The target is a CheW-like domain-containing protein from Deinococcus, possibly a single domain of it.

Target sequence: MTRALLVELAGEALAIPADGARCEVLEAGATTGLPVAAPLLLGLSVIHGRAVPVVNLAHLLGAPGHAGASLHVVIEVQGEAVALPADRTLGLSRLPGVPGGAPIGEALPVPAPDGAGQRLVRPLDPAALVQTLRQHLERV

Starting minibinder sequence: SLEEAIEEVEELAREVKETIRKIIEQVREQGGGDPEEGMSGLVREVFRFLKRLLVRAMRKVEEAEEEEQ

The predicted pose of the binder on its target:
């Protein structure tokens, strides 16, 4: 079981693995858009004096028109930082096993953060997400 | 048309330059100091991606010139 931060984006509940020190929830700051469409990338944001990519999770969820997420969840993956937009946090929970290799997996039940039953969430795999973003950028 | 290809290159170059300038300025404003220290490998890949798009647009100008001949 891995500790996870639960967030909501575009009506979907996502579980972000939070084992390790580098999962920070911030109010979404300014995001500088790219001059061309890169569907997986909303743009770049500067967080704690460092530029990081802001991932278009809504696109991966099939809701590409979703805008105005109020939060950025900043995670660090193999020395790379990325920002994940989120509408709100839902609390902490636990994930069984490891993510299955897709950036966002199929929904599975996890303990509800308030301790009352279970909640369906889609697990996020940060390493798969970064790899998908790299591949997206390499395809010119 | 050639005119359209040239306008595309000019607009894209202006937008890429402005994008990079904004990020560098924001890094400096947040106390990052040296912009190179504020640029991760992923961000460098984003900038490389933007450069490739400019190169592709310039090839369209060359192709348009050849078609007019």
């Amino acid at each position: 079981m891995t500790r996870a931060l639960l967030v909501e984006l575009a009506g979907e509940a996502l579980a972000i693995p939070a084992d390790g020190a580098r999962c920070e929830v911030l109010e979404a700051g300014a995001t500088t858009g790219l001059p061309v469409a890169a569907p997986l990338l909303l743009g770049l944001s500067v967080i704690h004096g460092r530029a990081v990519p802001v991932v278009n999770l809504a696109h991966l969820l099939g809701a590409p028109g979703h805008a105005g997420a109020s939060l950025h969840v900043v995670i660090e993956v193999q020395g790379e930082a990325v920002a994940l937009p989120a509408d709100r946090t839902l609390g902490l929970s636990r994930l069984p096993g490891v993510p299955g290799g897709a950036p966002i997996g199929e929904a599975l039940p996890v303990p509800a953060p308030d301790g009352a039953g279970q909640r369906l969430v889609r697990p996020l795999d940060p390493a798969a997400l970064v790899q998908t973003l790299r591949q997206h950028l390499e395809r010119v | 048309s050639l005119e359209e290809a040239i306008e595309e290159v000019e607009e894209l170059a202006r937008e890429v330059k402005e994008t990079i300038r904004k990020i560098i300025e924001q890094v400096r404003e947040q106390g990052g100091g040296d912009p190179e220290e504020g640029m991760s490998g992923l961000v460098r890949e984003v900038f490389r991606f933007l450069k490739r798009l400019l190169v592709r647009a310039m090839r369209k100008v060359e192709e348009a010139e050849e078609e007019e001949q």

The site is largely hydrophobic. It spans a target loop containing P35 and V36, strands bearing L44, V46, A51 and P53, and a helix presenting L137, with charged E80, R134 and E138 alongside. The 69-residue binder meets it with two helices and their connecting loop. All structures and binding effects here are model predictions, so experiments might show something different.

## Mutant 1

The substitutions are I23->V/E45->M/F49->Y. Initially, binder I23 touches target T32, L44 and V46, E45 forms a salt bridge with target R134 but lies near E138, and F49 meets target V36, A38 and L137. Introduce these and what you get is a predicted improvement in binding, so all are carried forward.

M45 lies against target R134, L137 and E138, while V23 and Y49 reach less than their predecessors. Relief of charge repulsion may help, though no substitution is isolated.

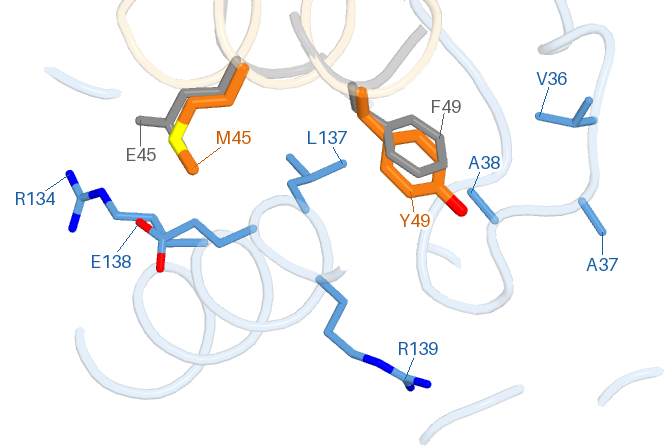
F49->Y and E45->M near target V36, R134, L137 and E138, with old side chains gray, new ones orange and target residues blue. Throughout, dashed lines are the polar contacts of just the one model drawn; only those that persist from model to model count as bonds in the text.

## Mutant 2

T19->E/V27->S/Y49->I replaces residues touching target P35, V46 and L137, respectively. The predicted effect on affinity is strongly detrimental.

E19 shifts to target T32, S27 hydrogen-bonds to the target G49 backbone, and I49 meets target L137 and V140. Losing nonpolar contact along the first helix may be costly.

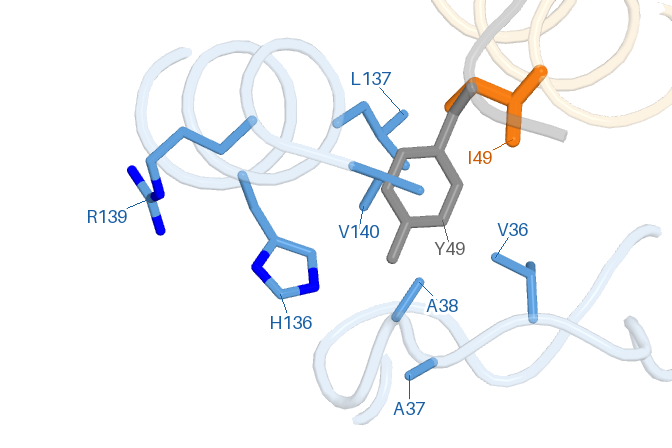
Y49->I beside target V36, L137 and V140.

## Mutant 3

In D34->E/M39->L/R52->L/R56->A, the first two positions lack steady contacts. Both arginines touch target V140, and R52 hydrogen-bonds to the target L137 backbone. One would expect this mutant to bind about as tightly as the best design so far.

L52 keeps only target V140 and A56 disengages, while binder G38 gains a backbone hydrogen bond with target A51. The arginines seem dispensable here, or their loss is offset.

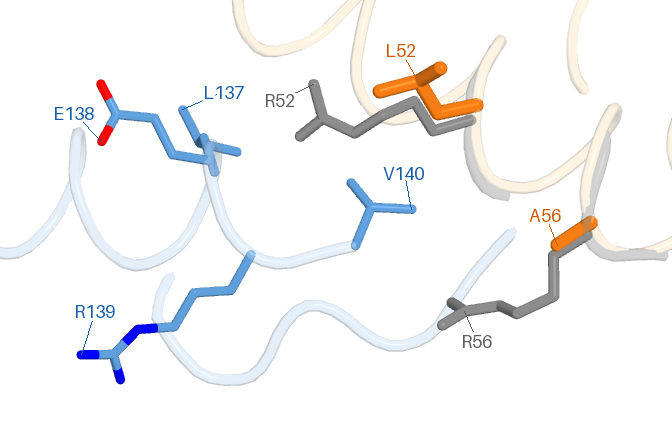
R52->L and R56->A near target L137 through V140.

## Mutant 4

V16->F/L42->N/M45->V/R52->A alters a slight contact with target P35, L42's contacts with target P53 and E80, and two residues engaging target L137. When you put these into the binder, predicted affinity falls.

F16 reaches target P35 and V36, and N42 trades target E80 for a hydrogen bond to R134. V45 keeps only target L137, and A52 only target V140. A polar residue at 42 and reduced coverage at 45 may outweigh the gains.

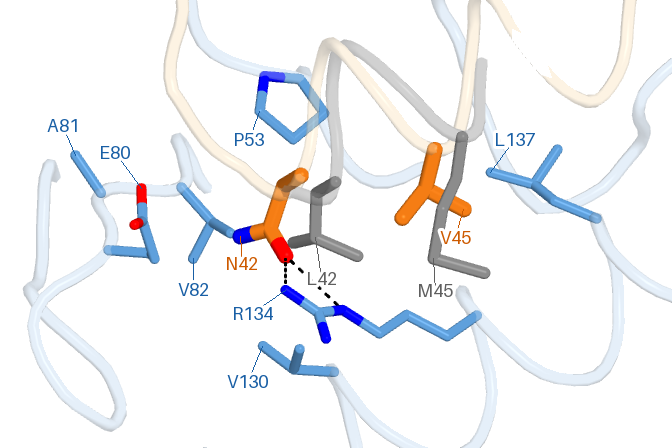
L42->N and M45->V among target P53, E80, R134 and L137.

## Mutant 5

V23->W/S40->H/R56->M changes a valine against target T32 and L44, a serine hydrogen-bonded to target E80, and an arginine on target V140. Of the two designs, the better predicted binder is the best design so far, by a wide margin.

The mutant cannot be placed reliably on the target, leaving no contacts to interpret. Crowding by tryptophan is one possibility.

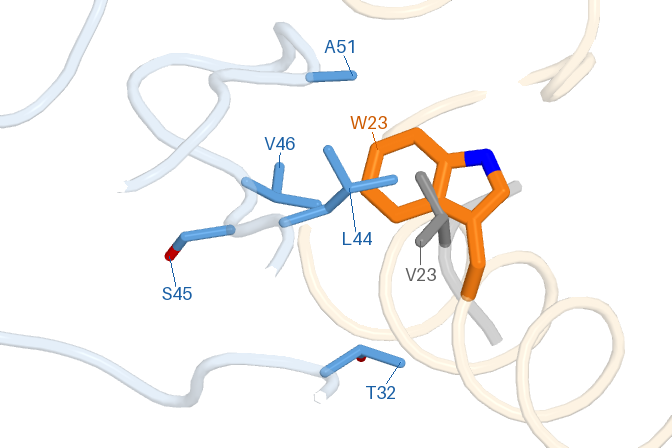
V23->W near target T32, L44 and V46.

## Mutant 6

Q26->R/L42->V/Y49->W/R56->E replaces residues touching target V46, P53 and E80, L137, and V140, in that order. Introduce these and you get essentially no shift in predicted binding.

R26 adds a hydrogen bond to target T32, V42 retains target P53, W49 moves onto target V36, A38 and V140, and E56 disengages. Gains and losses may balance.

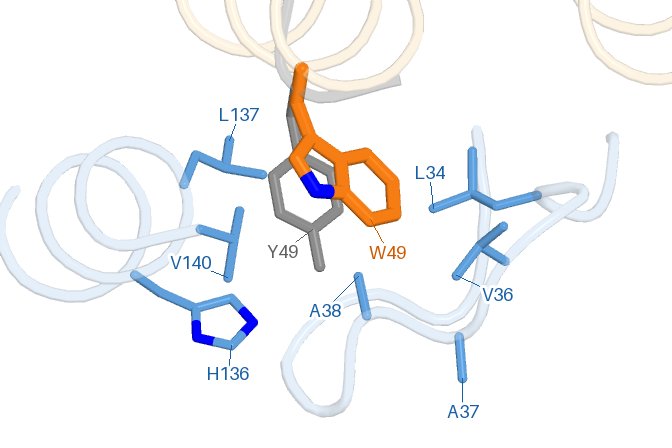
Y49->W among target V36, A38, L137 and V140.

## Mutant 7

Y49->F/L50->F/R52->P changes residues contacting target L137, P35 and, for the arginine, V140 and the L137 backbone. The expected effect on affinity is severely detrimental.

F49 only grazes target L137, F50 stays on target P35, and P52 loses contact. Proline plausibly disrupts the second helix, since it cannot donate a backbone hydrogen bond.

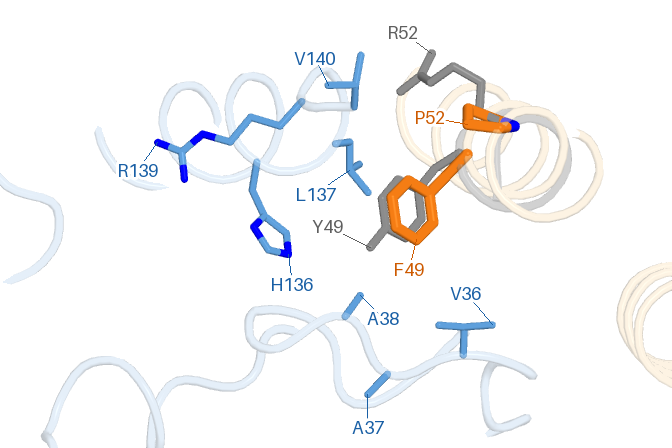
Y49->F and R52->P near target V36, L137 and V140.

## Mutant 8

L53->H alone replaces a second-helix leucine resting on target V36. One would expect this mutant to bind more tightly than the best design so far, and it is carried forward.

H53 keeps that contact, binder Y49 and L50 now join it on target V36, and binder V43 gains target V52. Histidine earns the credit, perhaps by helping its neighbors settle against the target loop.

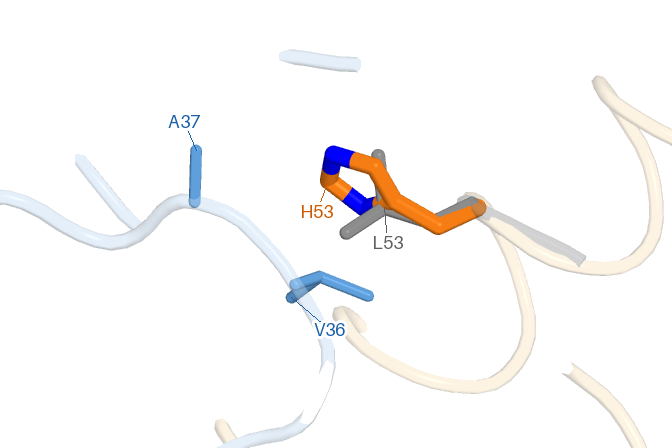
L53->H beside target V36 and A37.

## Mutant 9

Next is K22->R/S40->N/Y49->L/R52->F. K22 touches target T32, S40 grazes target A51 and E80, and Y49 and R52 hydrogen-bond to the target backbone at A37 and L137. With these in the binder, predicted affinity roughly holds.

Both bonds disappear, but L49 and F52 touch target V140, R22 keeps target T32, and N40 bonds to the target A81 backbone, possibly compensating.

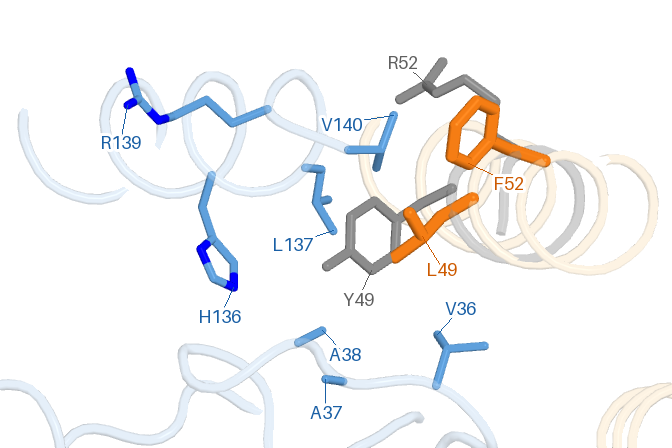
Y49->L and R52->F near target V36, A37, L137 and V140.

## Mutant 10

V27->E/Y49->E/R52->K replaces a valine on target V46, a tyrosine spanning target V36, A38 and L137, and the arginine bonded to target L137. Between this mutant and the best design so far, the prediction favors the latter.

E27 gains a hydrogen bond to the target A51 backbone, but E49 loses the target loop and K52 disengages. Placing carboxylates against nonpolar surface probably carries a desolvation cost.

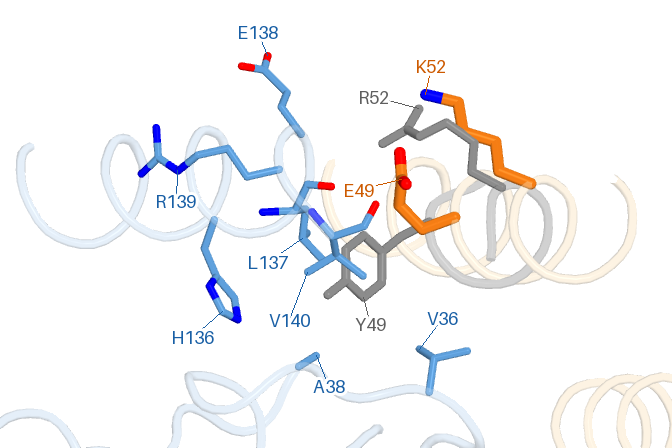
Y49->E and R52->K near target V36, L137 and E138.

## Mutant 11

In V16->I/V43->L/L50->G, V16 grazes target P35, V43 meets target L44, A51 and V52, and L50 covers target P35 and V36. Introduce these and the result is a decline in predicted binding.

I16 remains marginal, L43 loses target V52, and G50 hardly reaches target V36. Glycine removes hydrophobic coverage and may loosen the helix.

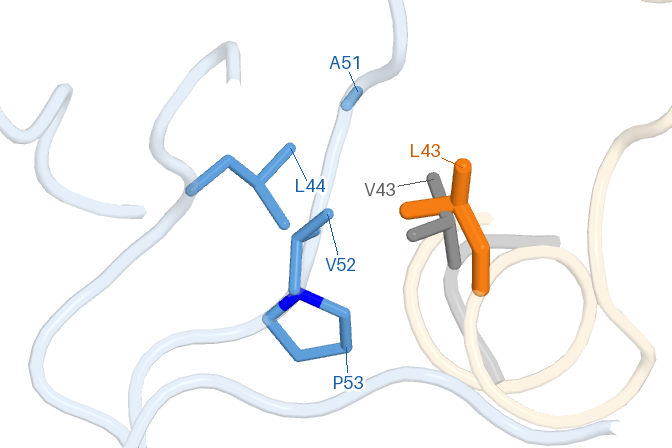
V43->L among target L44, A51, V52 and P53.

## Mutant 12

E15->Q removes the charge from a first-helix residue lying against target P35. No appreciable effect on affinity is expected.

Q15 makes the same contact, suggesting that it depends on the side chain's carbon atoms more than its charge.

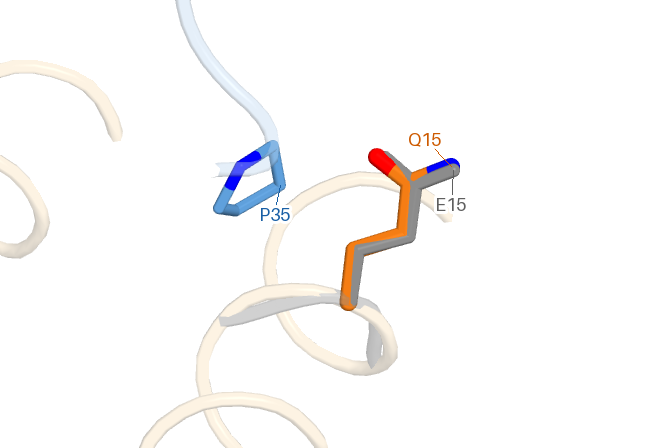
E15->Q beside target P35.

## Mutant 13

In Q30->E/L42->I/V43->L/H53->W, Q30 hydrogen-bonds to the target backbone at V46, H48 and G49, L42 and V43 sit on the target strands, and H53 touches target V36. One would expect this mutant to bind far more weakly than the best design so far.

E30 bonds only to target G49, I42 loses the backbone bond to target E80, and L43 loses target V52, although W53 adds target A37. Glutamate's inability to donate hydrogen bonds may contribute.

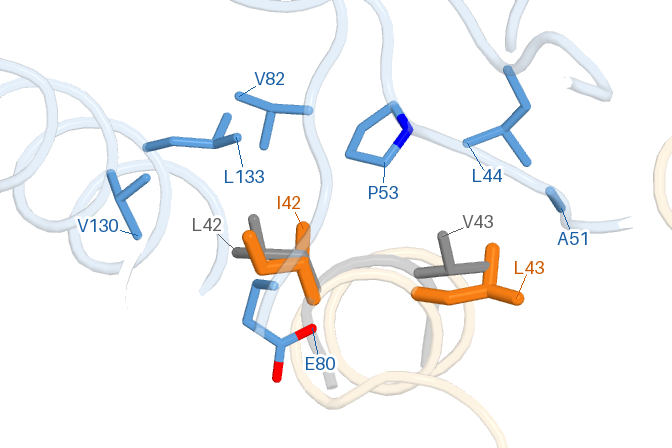
L42->I and V43->L among target L44, A51, P53 and E80.

## Mutant 14

E15->R/M45->L/R56->K changes residues on target P35, the target helix and target V140, respectively. When you put these into the binder, modelled affinity stays about level.

R15 keeps target P35, L45 keeps target R134 and L137, and K56 disengages. Leucine appears an adequate hydrophobic stand-in for methionine.

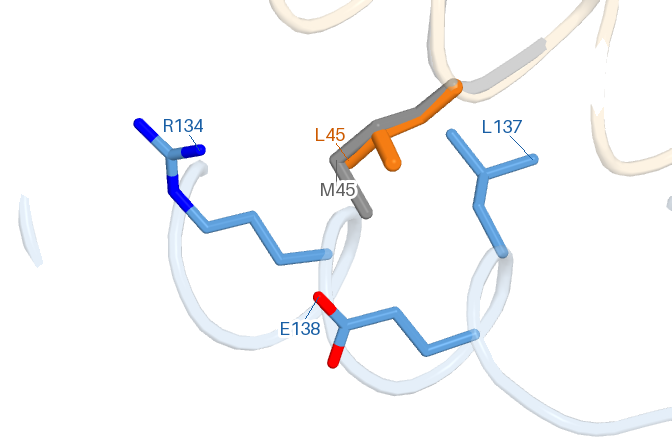
M45->L beside target R134, L137 and E138.

## Mutant 15

Q30->Y/Y49->M/L50->Y replaces the glutamine bonded to the target V46, H48 and G49 backbone, and two residues covering target V36. Of the two designs, the best design so far is much the better predicted binder.

Y30 bonds to target H48 but loses the backbone network, M49 loses target A37, A38 and L137, and Y50 stays on target P35 and V36. Lost anchoring and added bulk may both hurt.

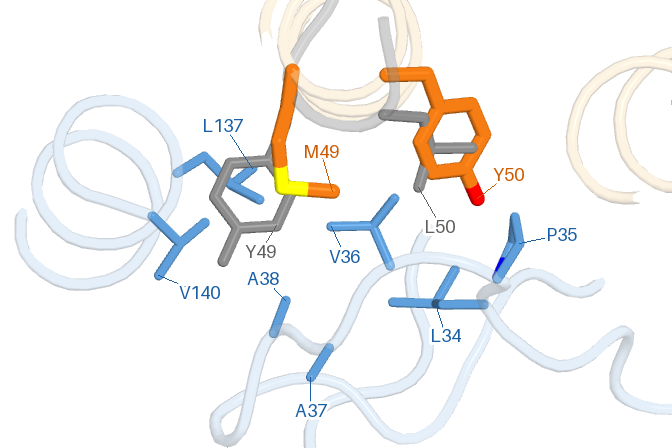
Y49->M and L50->Y near target P35, V36, A37 and L137.

## Mutant 16

In E15->Y/V43->I/V46->Y/Y49->D, E15 touches target P35, V43 and V46 share target L44, and Y49 bridges target V36 and L137. Introduce these and you get a steep decline in predicted binding.

Y15 keeps target P35 and I43 shifts toward target P53. Y46 leaves target L44 and reaches further along the loop, while D49 only brushes target V140. Bulk at 46 and charge at 49 plausibly spoil the hydrophobic center.

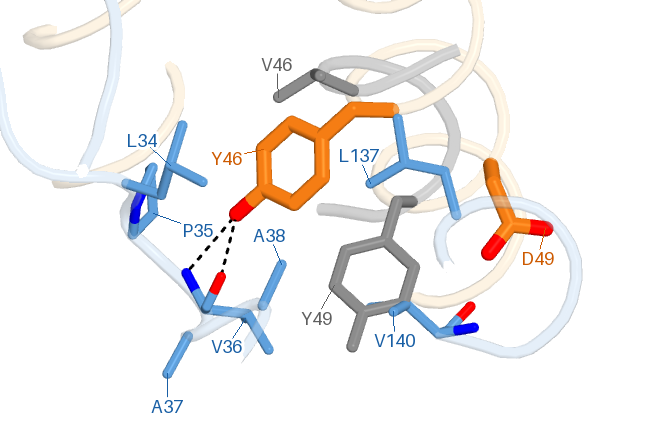
V46->Y and Y49->D near target L34, V36, L137 and V140.

## Mutant 17

In A5->L/E15->Q/M39->L/R56->K, A5 has no steady contact, E15 touches target P35, M39 grazes target A51, and R56 touches target V140. The predicted effect on affinity is beneficial, and all are kept.

L5 and K56 make no steady contact, while Q15 and L39 behave like their predecessors. The contacts do not explain the gain.

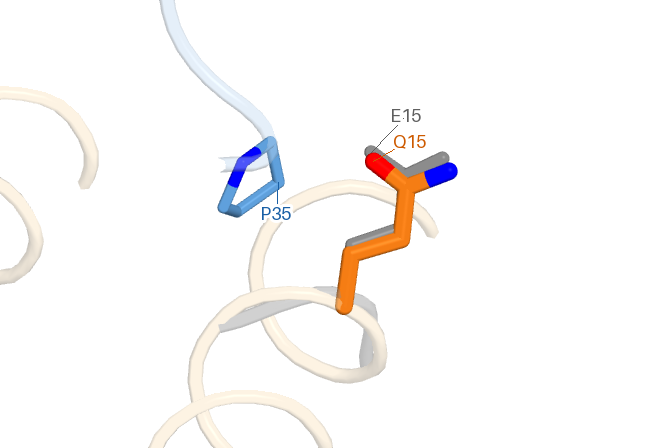
E15->Q next to target P35.

## The resulting design

The best design overall combines mutants 1, 8 and 17. Its interface is confidently modelled, and it is predicted to bind far better than the start.

Final sequence: SLEELIEEVEELARQVKETIRKVIEQVREQGGGDPEEGLSGLVRMVFRYLKRHLVKAMRKVEEAEEEEQ

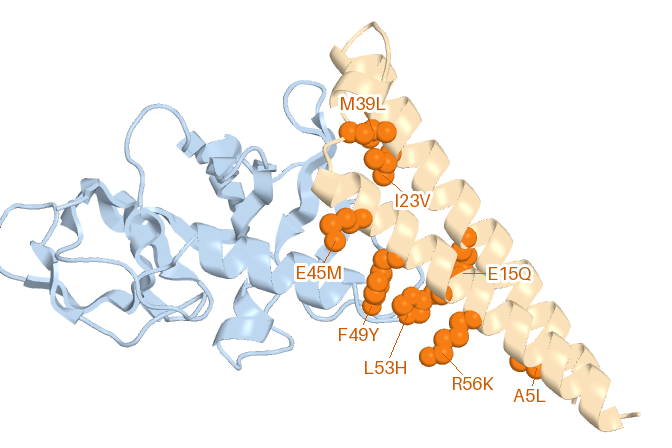
The final complex, with the target pale blue, the binder pale orange and side chains that differ from the start as orange spheres.

The predictions favor a hydrophobic face on the binder's second helix: L42, V43, V46 and F47 over the target strands, methionine or leucine at 45 against the target helix, and L50 on target P35 and V36. Tyrosine at 49 bridges that loop and target L137, though tryptophan and leucine are tolerated in combination. Histidine at 53 is the only gain shown in isolation.

On the first helix, they favor compact V23 and V27 against target L44 and V46, with Q30 hydrogen-bonding to the target backbone. Binder S40 and the L42 backbone engage target E80, while binder positions 15 and 56 accept varied side chains.

The warnings come from combined substitutions and are less certain. In the binder, the predictions argue against acidic residues at 49, polar ones at 27 or 42, large aromatics at 23, 46 or 50, enlarging V43, replacing Q30, and putting proline or glycine in the second helix around 50 to 52.